# Mutating a nanobody against an EF-Tu-like GTPase

The target is a translation elongation factor EF-Tu-like GTPase from Nocardiopsis, possibly a single domain of it.

Target sequence: MRVLASFLLLAATLSAAGCSRAPEAEPGGSPGGPKGVPDEQSYAAGEPFAADLTLYPAEEGGRRTPFYSGYRPDVGFGPDGPRIACAVRLPADLPAFPPGETHTVVFECSDDVVVDTAAPGFVLLEDDHERGSGEVVFTGG

Starting nanobody, numbered sequentially along the chain: DVQLVESGGGLVQPGGSLRLSCAASESSLSGYSMAWYRQGPGEQRELVAVITVIGIINYADSVKGRFTISRDNAKNMVYLLMSNLRPEDTAVYYCNRLHLGPWGQGTQVTVSS

In silico complex, binder last:
């Protein structure tokens, strides 16, 4: 019940031209001003939602090994929200997620998640180690 | 465990500037997204600024354009440069790793004529 604008993490946007890589280019959608867009997006426990995730390189404190679908880290959404355990599901063409890379994944979280749509950032945690970060992707459902 | 020590607070006139520092003992901060928070009298702690591991920076709307967060990983330090200070900025300021504890004692900033 805080001030609505408290989720301030932003992921970097990248433009990349590559054969089989997900485009990080700006979507062609209308910017729509903030009035017509919900301030928050909610996901029930177990509800799948997309996120762009960057794992840090091992030398920057990231994981030393890739992870696979079924990995269940804690995720801290926004600056003040709780840590929530979320299962990570990789895209079909990505059998492992190596350190130092950025990919779109699907989260399925153990509790309800509320995300400020103007600040959709998160950090990915293993115990007290920050292994990566990213943004929730809003796809209209 | 990480213990964070905030410093650089003090009494300053409106329109003035201060630079806050955040130091860690016994642990490197370079692998963590870091934030400054503040808590005014009788208020809840609120986010002020964030700097992520990959260098993305965000500010609360109330301080945008006046405050600058930065980090120096070689010195294991995080900073908050506060400019054009207003009485509303009076608070105890804390740094922390996002979603991790514990909190330090903070550093008091008082903006008063």
């Amino acid at each position: 019940m805080r001030v609505l604008a408290s989720f301030l993490l932003l992921a970097a946007t990248l433009s990349a031209a590559g054969c089989s890589r997900a485009p990080e280019a700006e979507p062609g959608g209308s910017p729509g001003g903030p009035k017509g867009v919900p301030d928050e997006q909610s996901y029930a426990a177990g509800e799948p939602f997309a996120a762009d995730l960057t794992l840090y390189p091992a030398e920057e404190g990231g994981r030393r090994t890739p992870f696979y679908s079924g990995y269940r880290p804690d995720v801290g959404f926004g600056p003040d929200g709780p840590r929530i355990a979320c299962a990570v599901r990789l895209p079909a063409d990505l059998p492992a997620f190596p350190p130092g890379e950025t990919h779109t994944v699907v989260f399925e979280c153990s509790d309800d998640v509320v995300v400020d749509t103007a600040a959709p950032g998160f950090v990915l945690l293993e115990d007290d180690h920050e292994r990566g970060s990213g943004e929730v992707v809003f796809t209209g459902g | 465990d990480v213990q964070l020590v905030e410093s650089g607070g003090g009494l300053v006139q409106p329109g003035g500037s201060l630079r806050l520092s955040c130091a860690a003992s016994e642990s490197s901060l370079s692998g963590y997204s870091m934030a400054w928070y503040r808590q005014g009298p009788g208020e809840q702690r609120e986010l002020v600024a964030v700097i992520t591991v990959i260098g993305i920076i965000n500010y609360a709307d109330s301080v945008k354009g006046r405050f600058t967060i930065s980090r120096d990983n070689a010195k294991n330090m995080v900073y908050l440069l506060m400019s054009n200070l207003r009485p509303e900025d009076t608070a105890v300021y804390y740094c922390n790793r996002l979603h991790l504890g514990p909190w330090g004692q903070g550093t008091q900033v008082t903006v008063s004529s």

Everything said here about structures and binding comes from computational prediction, not measurement.

## CDR3 and the neighboring loops

The first mutant places Y59->T and L100->Q in the starting design, our initial reference, and predicted binding shifts sharply for the worse. In the reference, binder L100 in CDR3 rests against target L125, while binder Y59 has no steady partner. The mutant cannot be placed reliably on the target. Losing a hydrophobic contact is a plausible cause, but the two mutations cannot be separated.

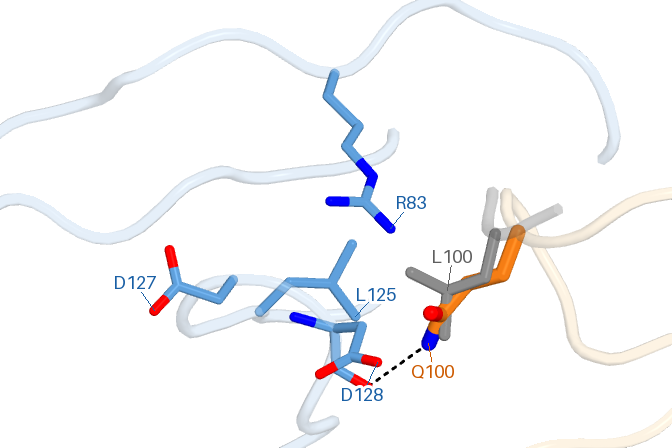
L100->Q near target R83, L125 and D128, with the old side chain in gray, the new one in orange and target residues in blue. Throughout, dashed lines are the polar contacts of just the one model drawn; the discussion ignores those that don't recur across predictions.

As a result of I56->K and H99->N, predicted affinity falls steeply. Binder I56 makes no lasting contact, but H99 hydrogen-bonds to the backbone of target G76, G78 and G81 and lies against target D80 and V123. It is tempting to blame the loss of that histidine, yet with two mutations and no trustworthy model of the complex, either could be responsible.

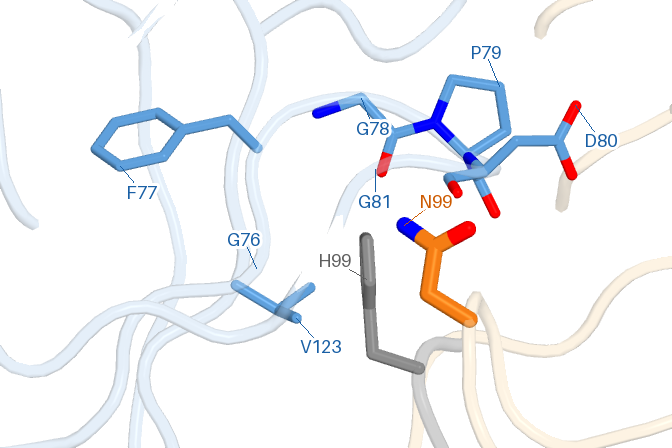
H99->N, overlaid on the reference pose, beside target G76 to G81 and V123.

Y32->L, in CDR1, strongly disfavors modelled binding. The tyrosine hydrogen-bonds to the backbone of target D128 and leans on target E130, and with leucine no convincing complex forms. Leucine has neither the hydroxyl nor the broad ring, so it probably serves this polar patch poorly.

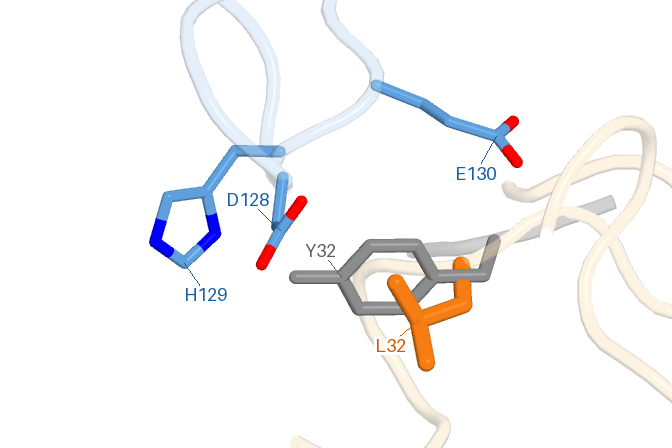
Y32->L beside target D128, H129 and E130.

N58->Q, placed in CDR2 of the reference, leaves predicted binding about where it was. The asparagine has no regular partner, and the longer glutamine only grazes target A118 and A119. So light a touch apparently adds little, and the starting design remains the reference.

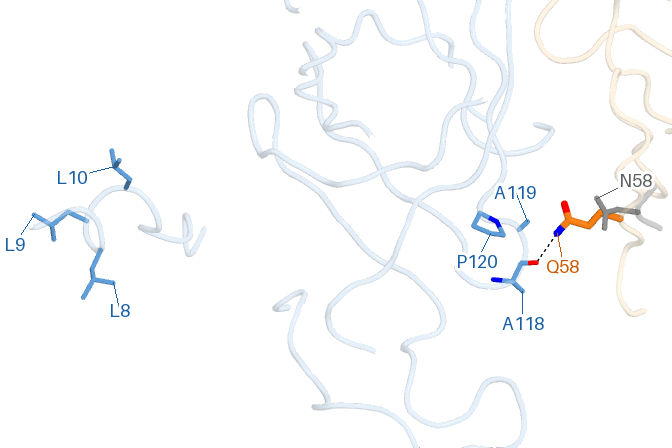
N58->Q with target L8 to L10 and A118 to P120.

## Target E130 and the G76 to G81 segment

With H99->R alone, expected affinity drops a long way. The histidine's hydrogen bonds to the backbone of target G76, G78 and G81 give way to no dependable binding mode. Arginine is a good donor too, but it is longer and positively charged, and I suspect it cannot fit its donors so closely against this stretch of main chain.

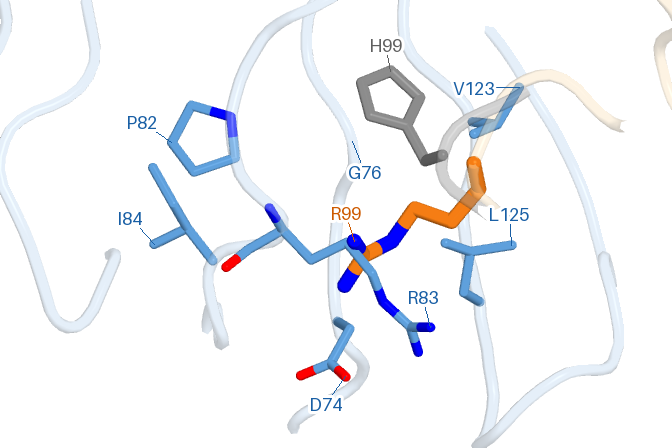
H99->R, overlaid on the reference pose, near target D74, G76, R83 and V123.

S33->G, in CDR1, weighs heavily against predicted binding. The serine holds target E130 through both its side chain and its backbone, and the glycine mutant has no well-defined position on the target. Glycine removes the hydroxyl and loosens the main chain, so both interactions may suffer.

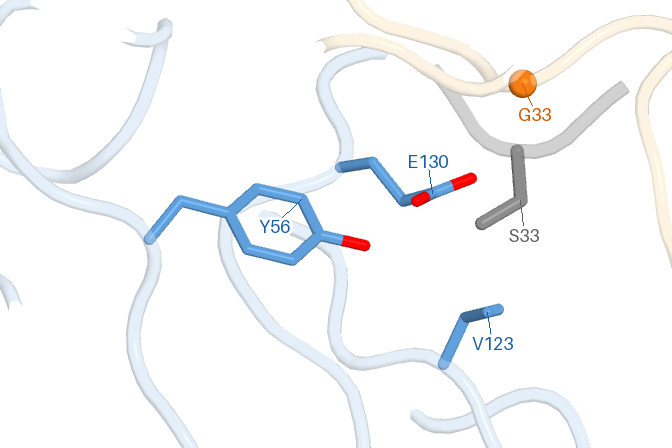
S33->G near target Y56, V123 and E130.

L98->Y and H99->N, placed together in the reference, shift predicted binding favorably. Where the leucine touched target P79 and V123, the tyrosine also covers target G78, G121 and F122 and hydrogen-bonds to the G121 backbone. Binder N99 keeps the hydrogen bonds to the backbone of target G78 and G81, and pairs its own backbone with that of target P79.

The whole nanobody shifts as well. Its I54 reaches target E60 and its L100 meets target R83, while its Y32 largely lets go of target D128 and E130. Binder D1 also no longer sits near the like charge of target D128. Since H99->N fared badly alongside I56->K, its companion mutation evidently matters, though neither change here is tested alone. This mutant becomes the reference.

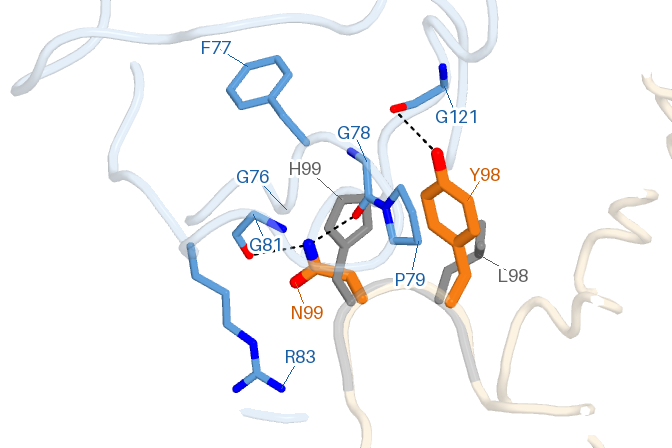
L98->Y and H99->N, with the old binder overlaid on the new pose, near target G78, P79, G81 and G121.

## The Y56 patch and the P79 surface of the target

As a result of Y32->Q and I54->V, computed affinity decreases greatly. Binder Y32 now only brushes target D128 and E130, and glutamine keeps just a faint touch on E130. At binder position 54, the shorter valine still meets target Y56 but no longer reaches E60. These losses look modest for so large a fall, and the contacts do not fully explain it.

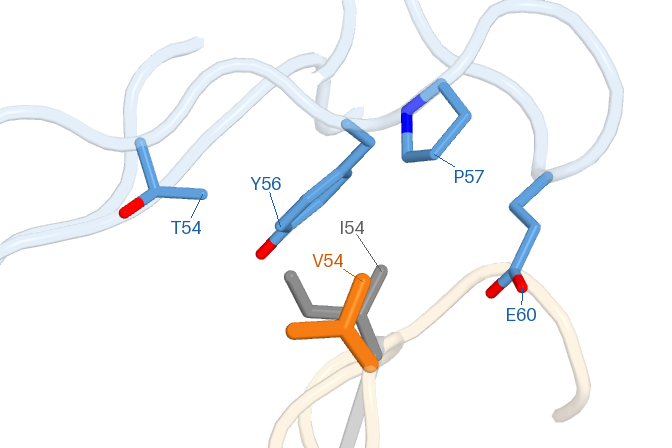
I54->V near target Y56, P57 and E60.

S33->V strongly disfavors predicted binding. In this reference the serine hydrogen-bonds to target Y56 as well as E130, whereas the valine mutant finds no reliable pose. Valine puts a branched, nonpolar group where the hydroxyl was. Taken with the glycine result, this suggests that the hydroxyl itself matters.

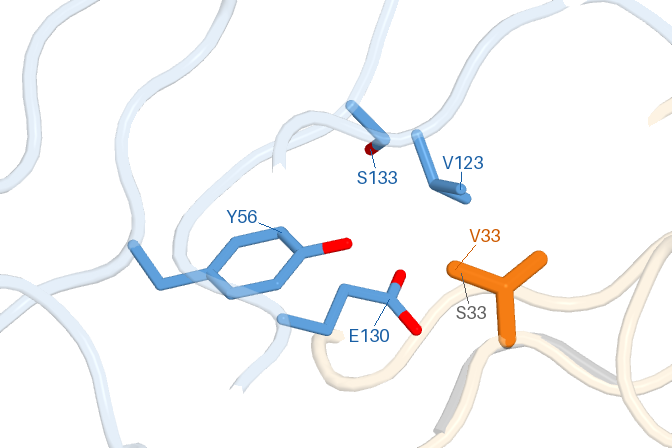
S33->V, overlaid on the reference pose, near target Y56, E130 and S133.

Y98->P, introduced into the reference, makes modelled binding far worse. The tyrosine spans target P79 and the G121 to V123 strand, and with proline the complex is no longer placed with confidence. Proline cannot cover that surface and also constrains the backbone, so it may disturb the neighboring binder N99 too.

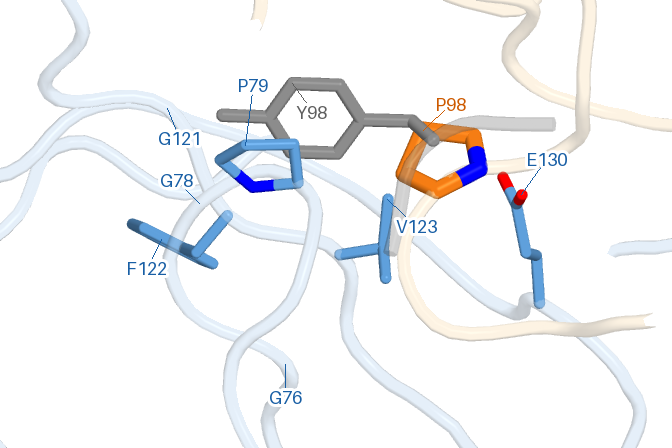
Y98->P near target G78, P79 and G121 to V123.

With S33->T and Y98->I, predicted affinity falls sharply. No credible complex remains to inspect. Threonine keeps a hydroxyl for target Y56 and E130 but adds a methyl group that might crowd them, while isoleucine cannot reproduce the tyrosine's hydrogen bond to target G121. Either change, or both, could account for the result.

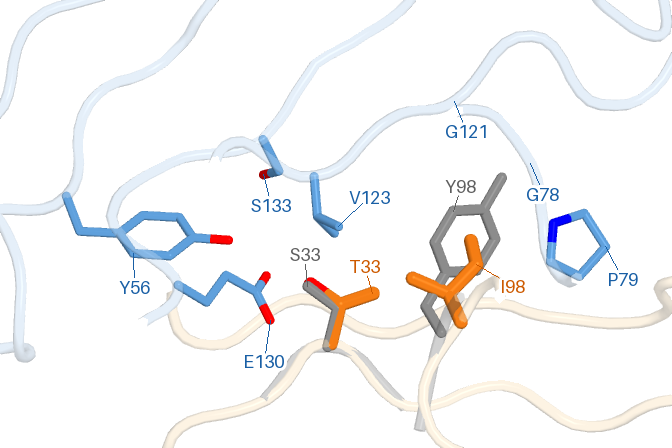
S33->T and Y98->I, overlaid on the reference pose, near target Y56, P79, G121 and E130.

## CDR3 beside target P79 and R83

L100->D, within CDR3, favors predicted binding. The leucine lay against target R83, whereas the aspartate makes a main-chain hydrogen bond with the backbone of target P79. Binder N99 now hydrogen-bonds to target R83 through both side chain and backbone, although binder Y98 gives up its contact with target V123.

An acidic residue near an arginine makes electrostatic sense, but no salt bridge appears. The gain may instead come from letting the loop settle into better hydrogen bonding. D100 is carried forward in the new reference.

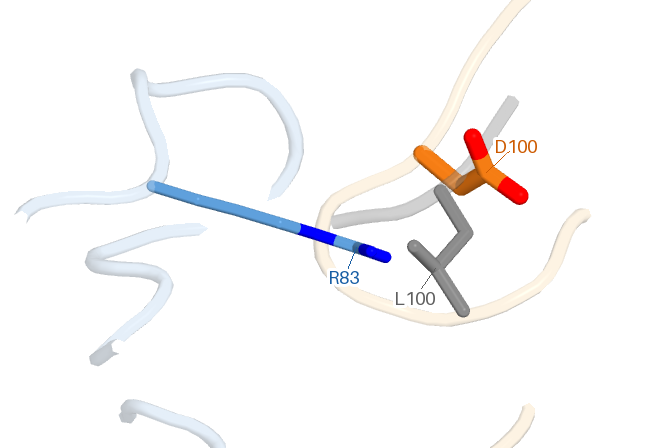
L100->D beside target R83.

Y98->Q and N99->M, placed in this reference, shift expected binding very unfavorably. The mutant has no settled pose. Glutamine lacks the ring that covered target P79 and F122, and methionine lacks the amide that bonded to target R83 and to the backbone of F77, G78 and G81. Both losses are plausible causes, and their shares are unknown.

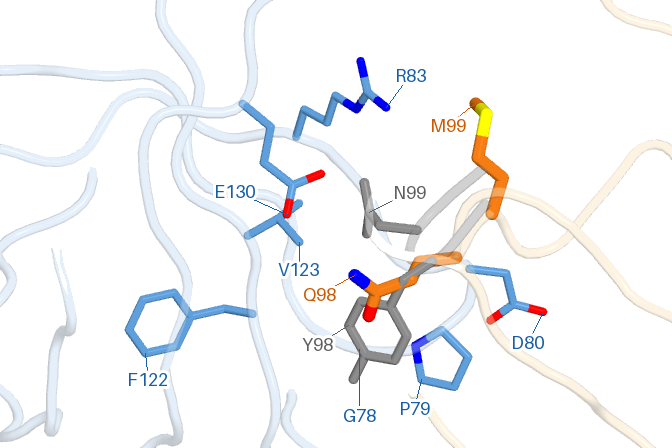
Y98->Q and N99->M, overlaid on the reference pose, near target G78, P79, R83 and F122.

Following G31->R and Y98->T, computed affinity drops severely. Binder G31 only skims target E130, so an arginine there might seem able to form a salt bridge, but no dependable complex emerges. Threonine is probably too short to replace the tyrosine against target P79 and G121, although replacing the flexible glycine could also be costly.

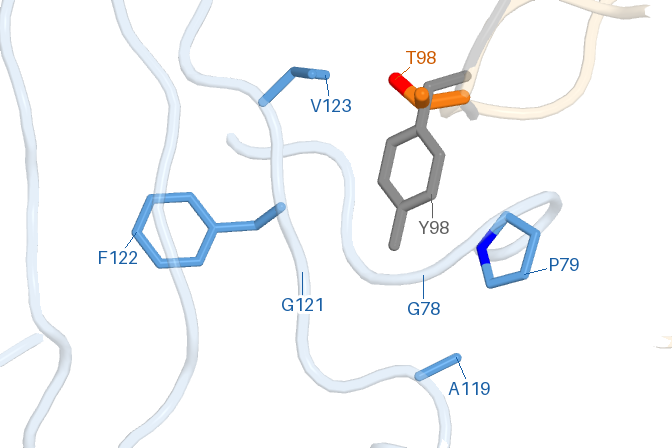
Y98->T, overlaid on the reference pose, near target P79, G121 and F122.

## The rim of the interface

S28->T and L29->I, within CDR1, favor modelled binding. Neither position holds a steady contact with the target before or after, so the contacts do not explain the gain. Both new residues are beta-branched and might help shape the loop leading to binder S33, but that is conjecture. The pair joins the reference.

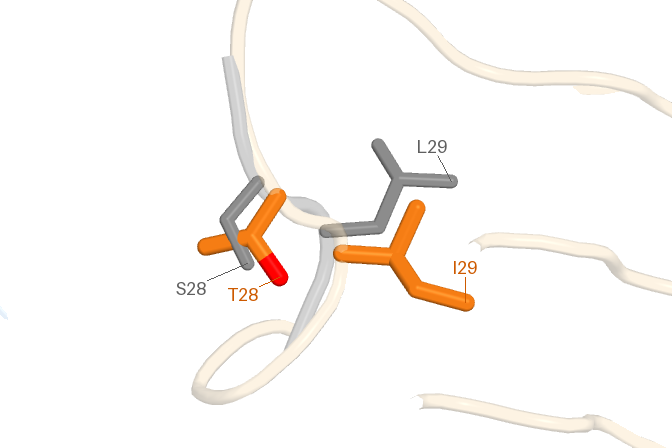
S28->T and L29->I, with no target residue near enough to be drawn.

N58->T and D100->L, put into the reference, shift predicted binding unfavorably. Binder position 58 loses a glancing contact with target E135. Binder D100, which in this reference only lightly touches target P79 and R83, gives way to a leucine lying against R83 again. The direction agrees with the earlier preference for aspartate over leucine, though N58->T may contribute.

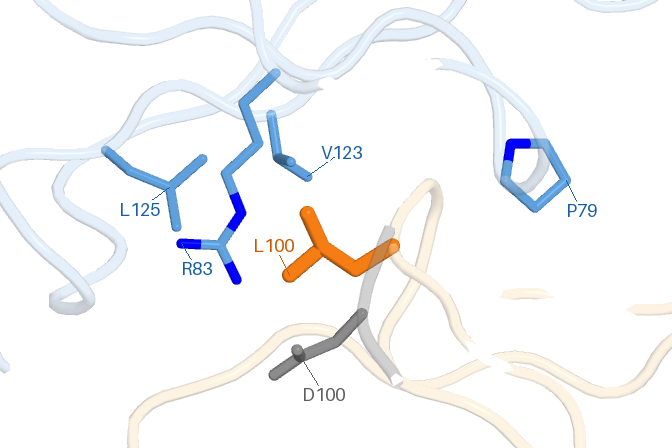
D100->L near target P79, R83, V123 and L125.

## CDR2 against target Y56

As a result of S33->R and V53->A, predicted affinity decreases steeply. In the reference, the serine bonds to target Y56 and E130 and the valine sits against Y56; the mutant cannot be positioned with any assurance. Arginine could in principle pair with the glutamate, but it may be too bulky for this site, and alanine offers the tyrosine ring less surface.

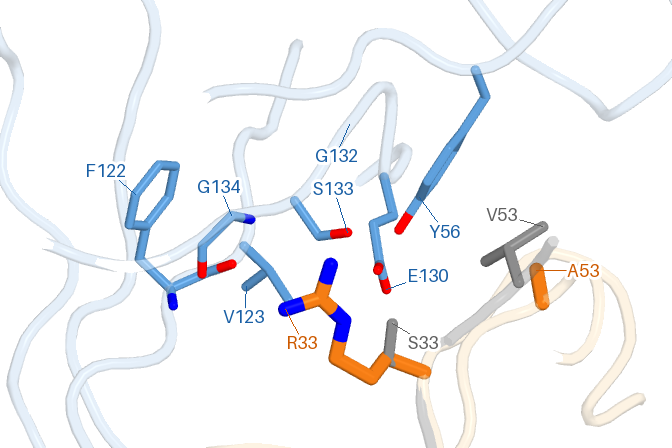
S33->R and V53->A, overlaid on the reference pose, near target Y56, E130 and S133.

I54->E and Y98->H together strongly disfavor predicted binding. The isoleucine rested on target Y56 and E60, while the glutamate finds no stable partner, perhaps because E60 repels it. The nanobody adopts a different pose, in which its H98 leaves the P79 surface, lies against target F67, Y68 and Y71, and makes a backbone hydrogen bond to target R63. These new contacts evidently do not compensate, and neither mutation is kept.

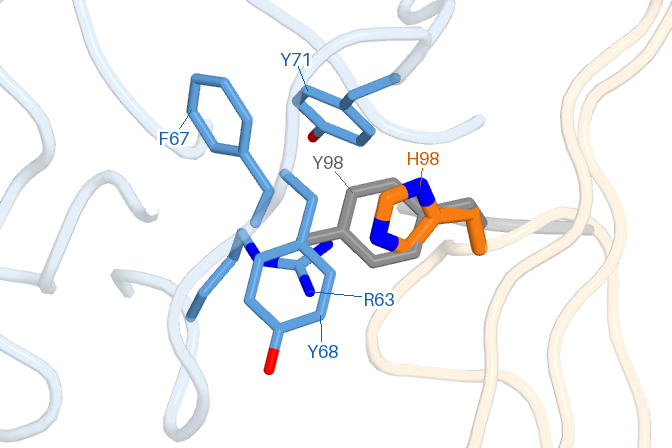
Y98->H, with the old binder overlaid on the new pose, near target R63, F67, Y68 and Y71.

## The interface as a whole

The best design carries S28->T, L29->I, L98->Y, H99->N and L100->D. Its predicted binding is far better than that of the starting nanobody, and its interface is modelled with confidence.

Final sequence: DVQLVESGGGLVQPGGSLRLSCAASESTISGYSMAWYRQGPGEQRELVAVITVIGIINYADSVKGRFTISRDNAKNMVYLLMSNLRPEDTAVYYCNRYNDGPWGQGTQVTVSS

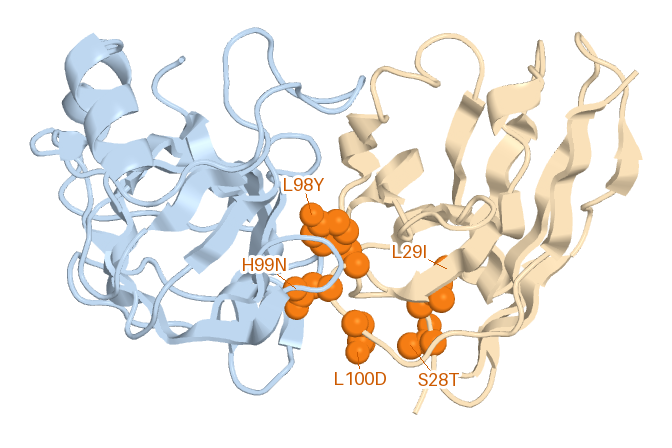
The whole final complex, with the target in pale blue, the binder in pale orange and the side chains that differ from the start as orange spheres.

The predictions favor a CDR3 that hydrogen-bonds to the target's exposed backbone. At binder position 98 that means a tyrosine, covering target G78, P79, G121 and F122 and bonding to the G121 main chain. Its partner at 99 is a compact, polar asparagine, which engages the target backbone between F77 and G81 as well as R83. At binder position 100, aspartate is preferred to leucine, possibly because it helps that asparagine.

On the other side of the site, the predictions favor serine at binder position 33, a small hydroxyl between target Y56 and E130. Branched hydrophobic residues at binder positions 53 and 54 lie against target Y56, although they were only ever changed alongside other positions. Binder T28 and I29 help as a pair without steady target contact. The framework adds untested contacts, with binder Y37 on target P79, binder L47 on target A119 and binder D61 on target G32.

The changes to avoid, on the evidence of single mutations, are glycine or valine at binder position 33, proline at 98 and, in the starting pose, arginine at 99 or leucine at 32. The paired mutations argue, less directly, against an acidic residue at 54 near target E60, a nonpolar side chain at 99, and any of the smaller replacements tried for the tyrosine at 98.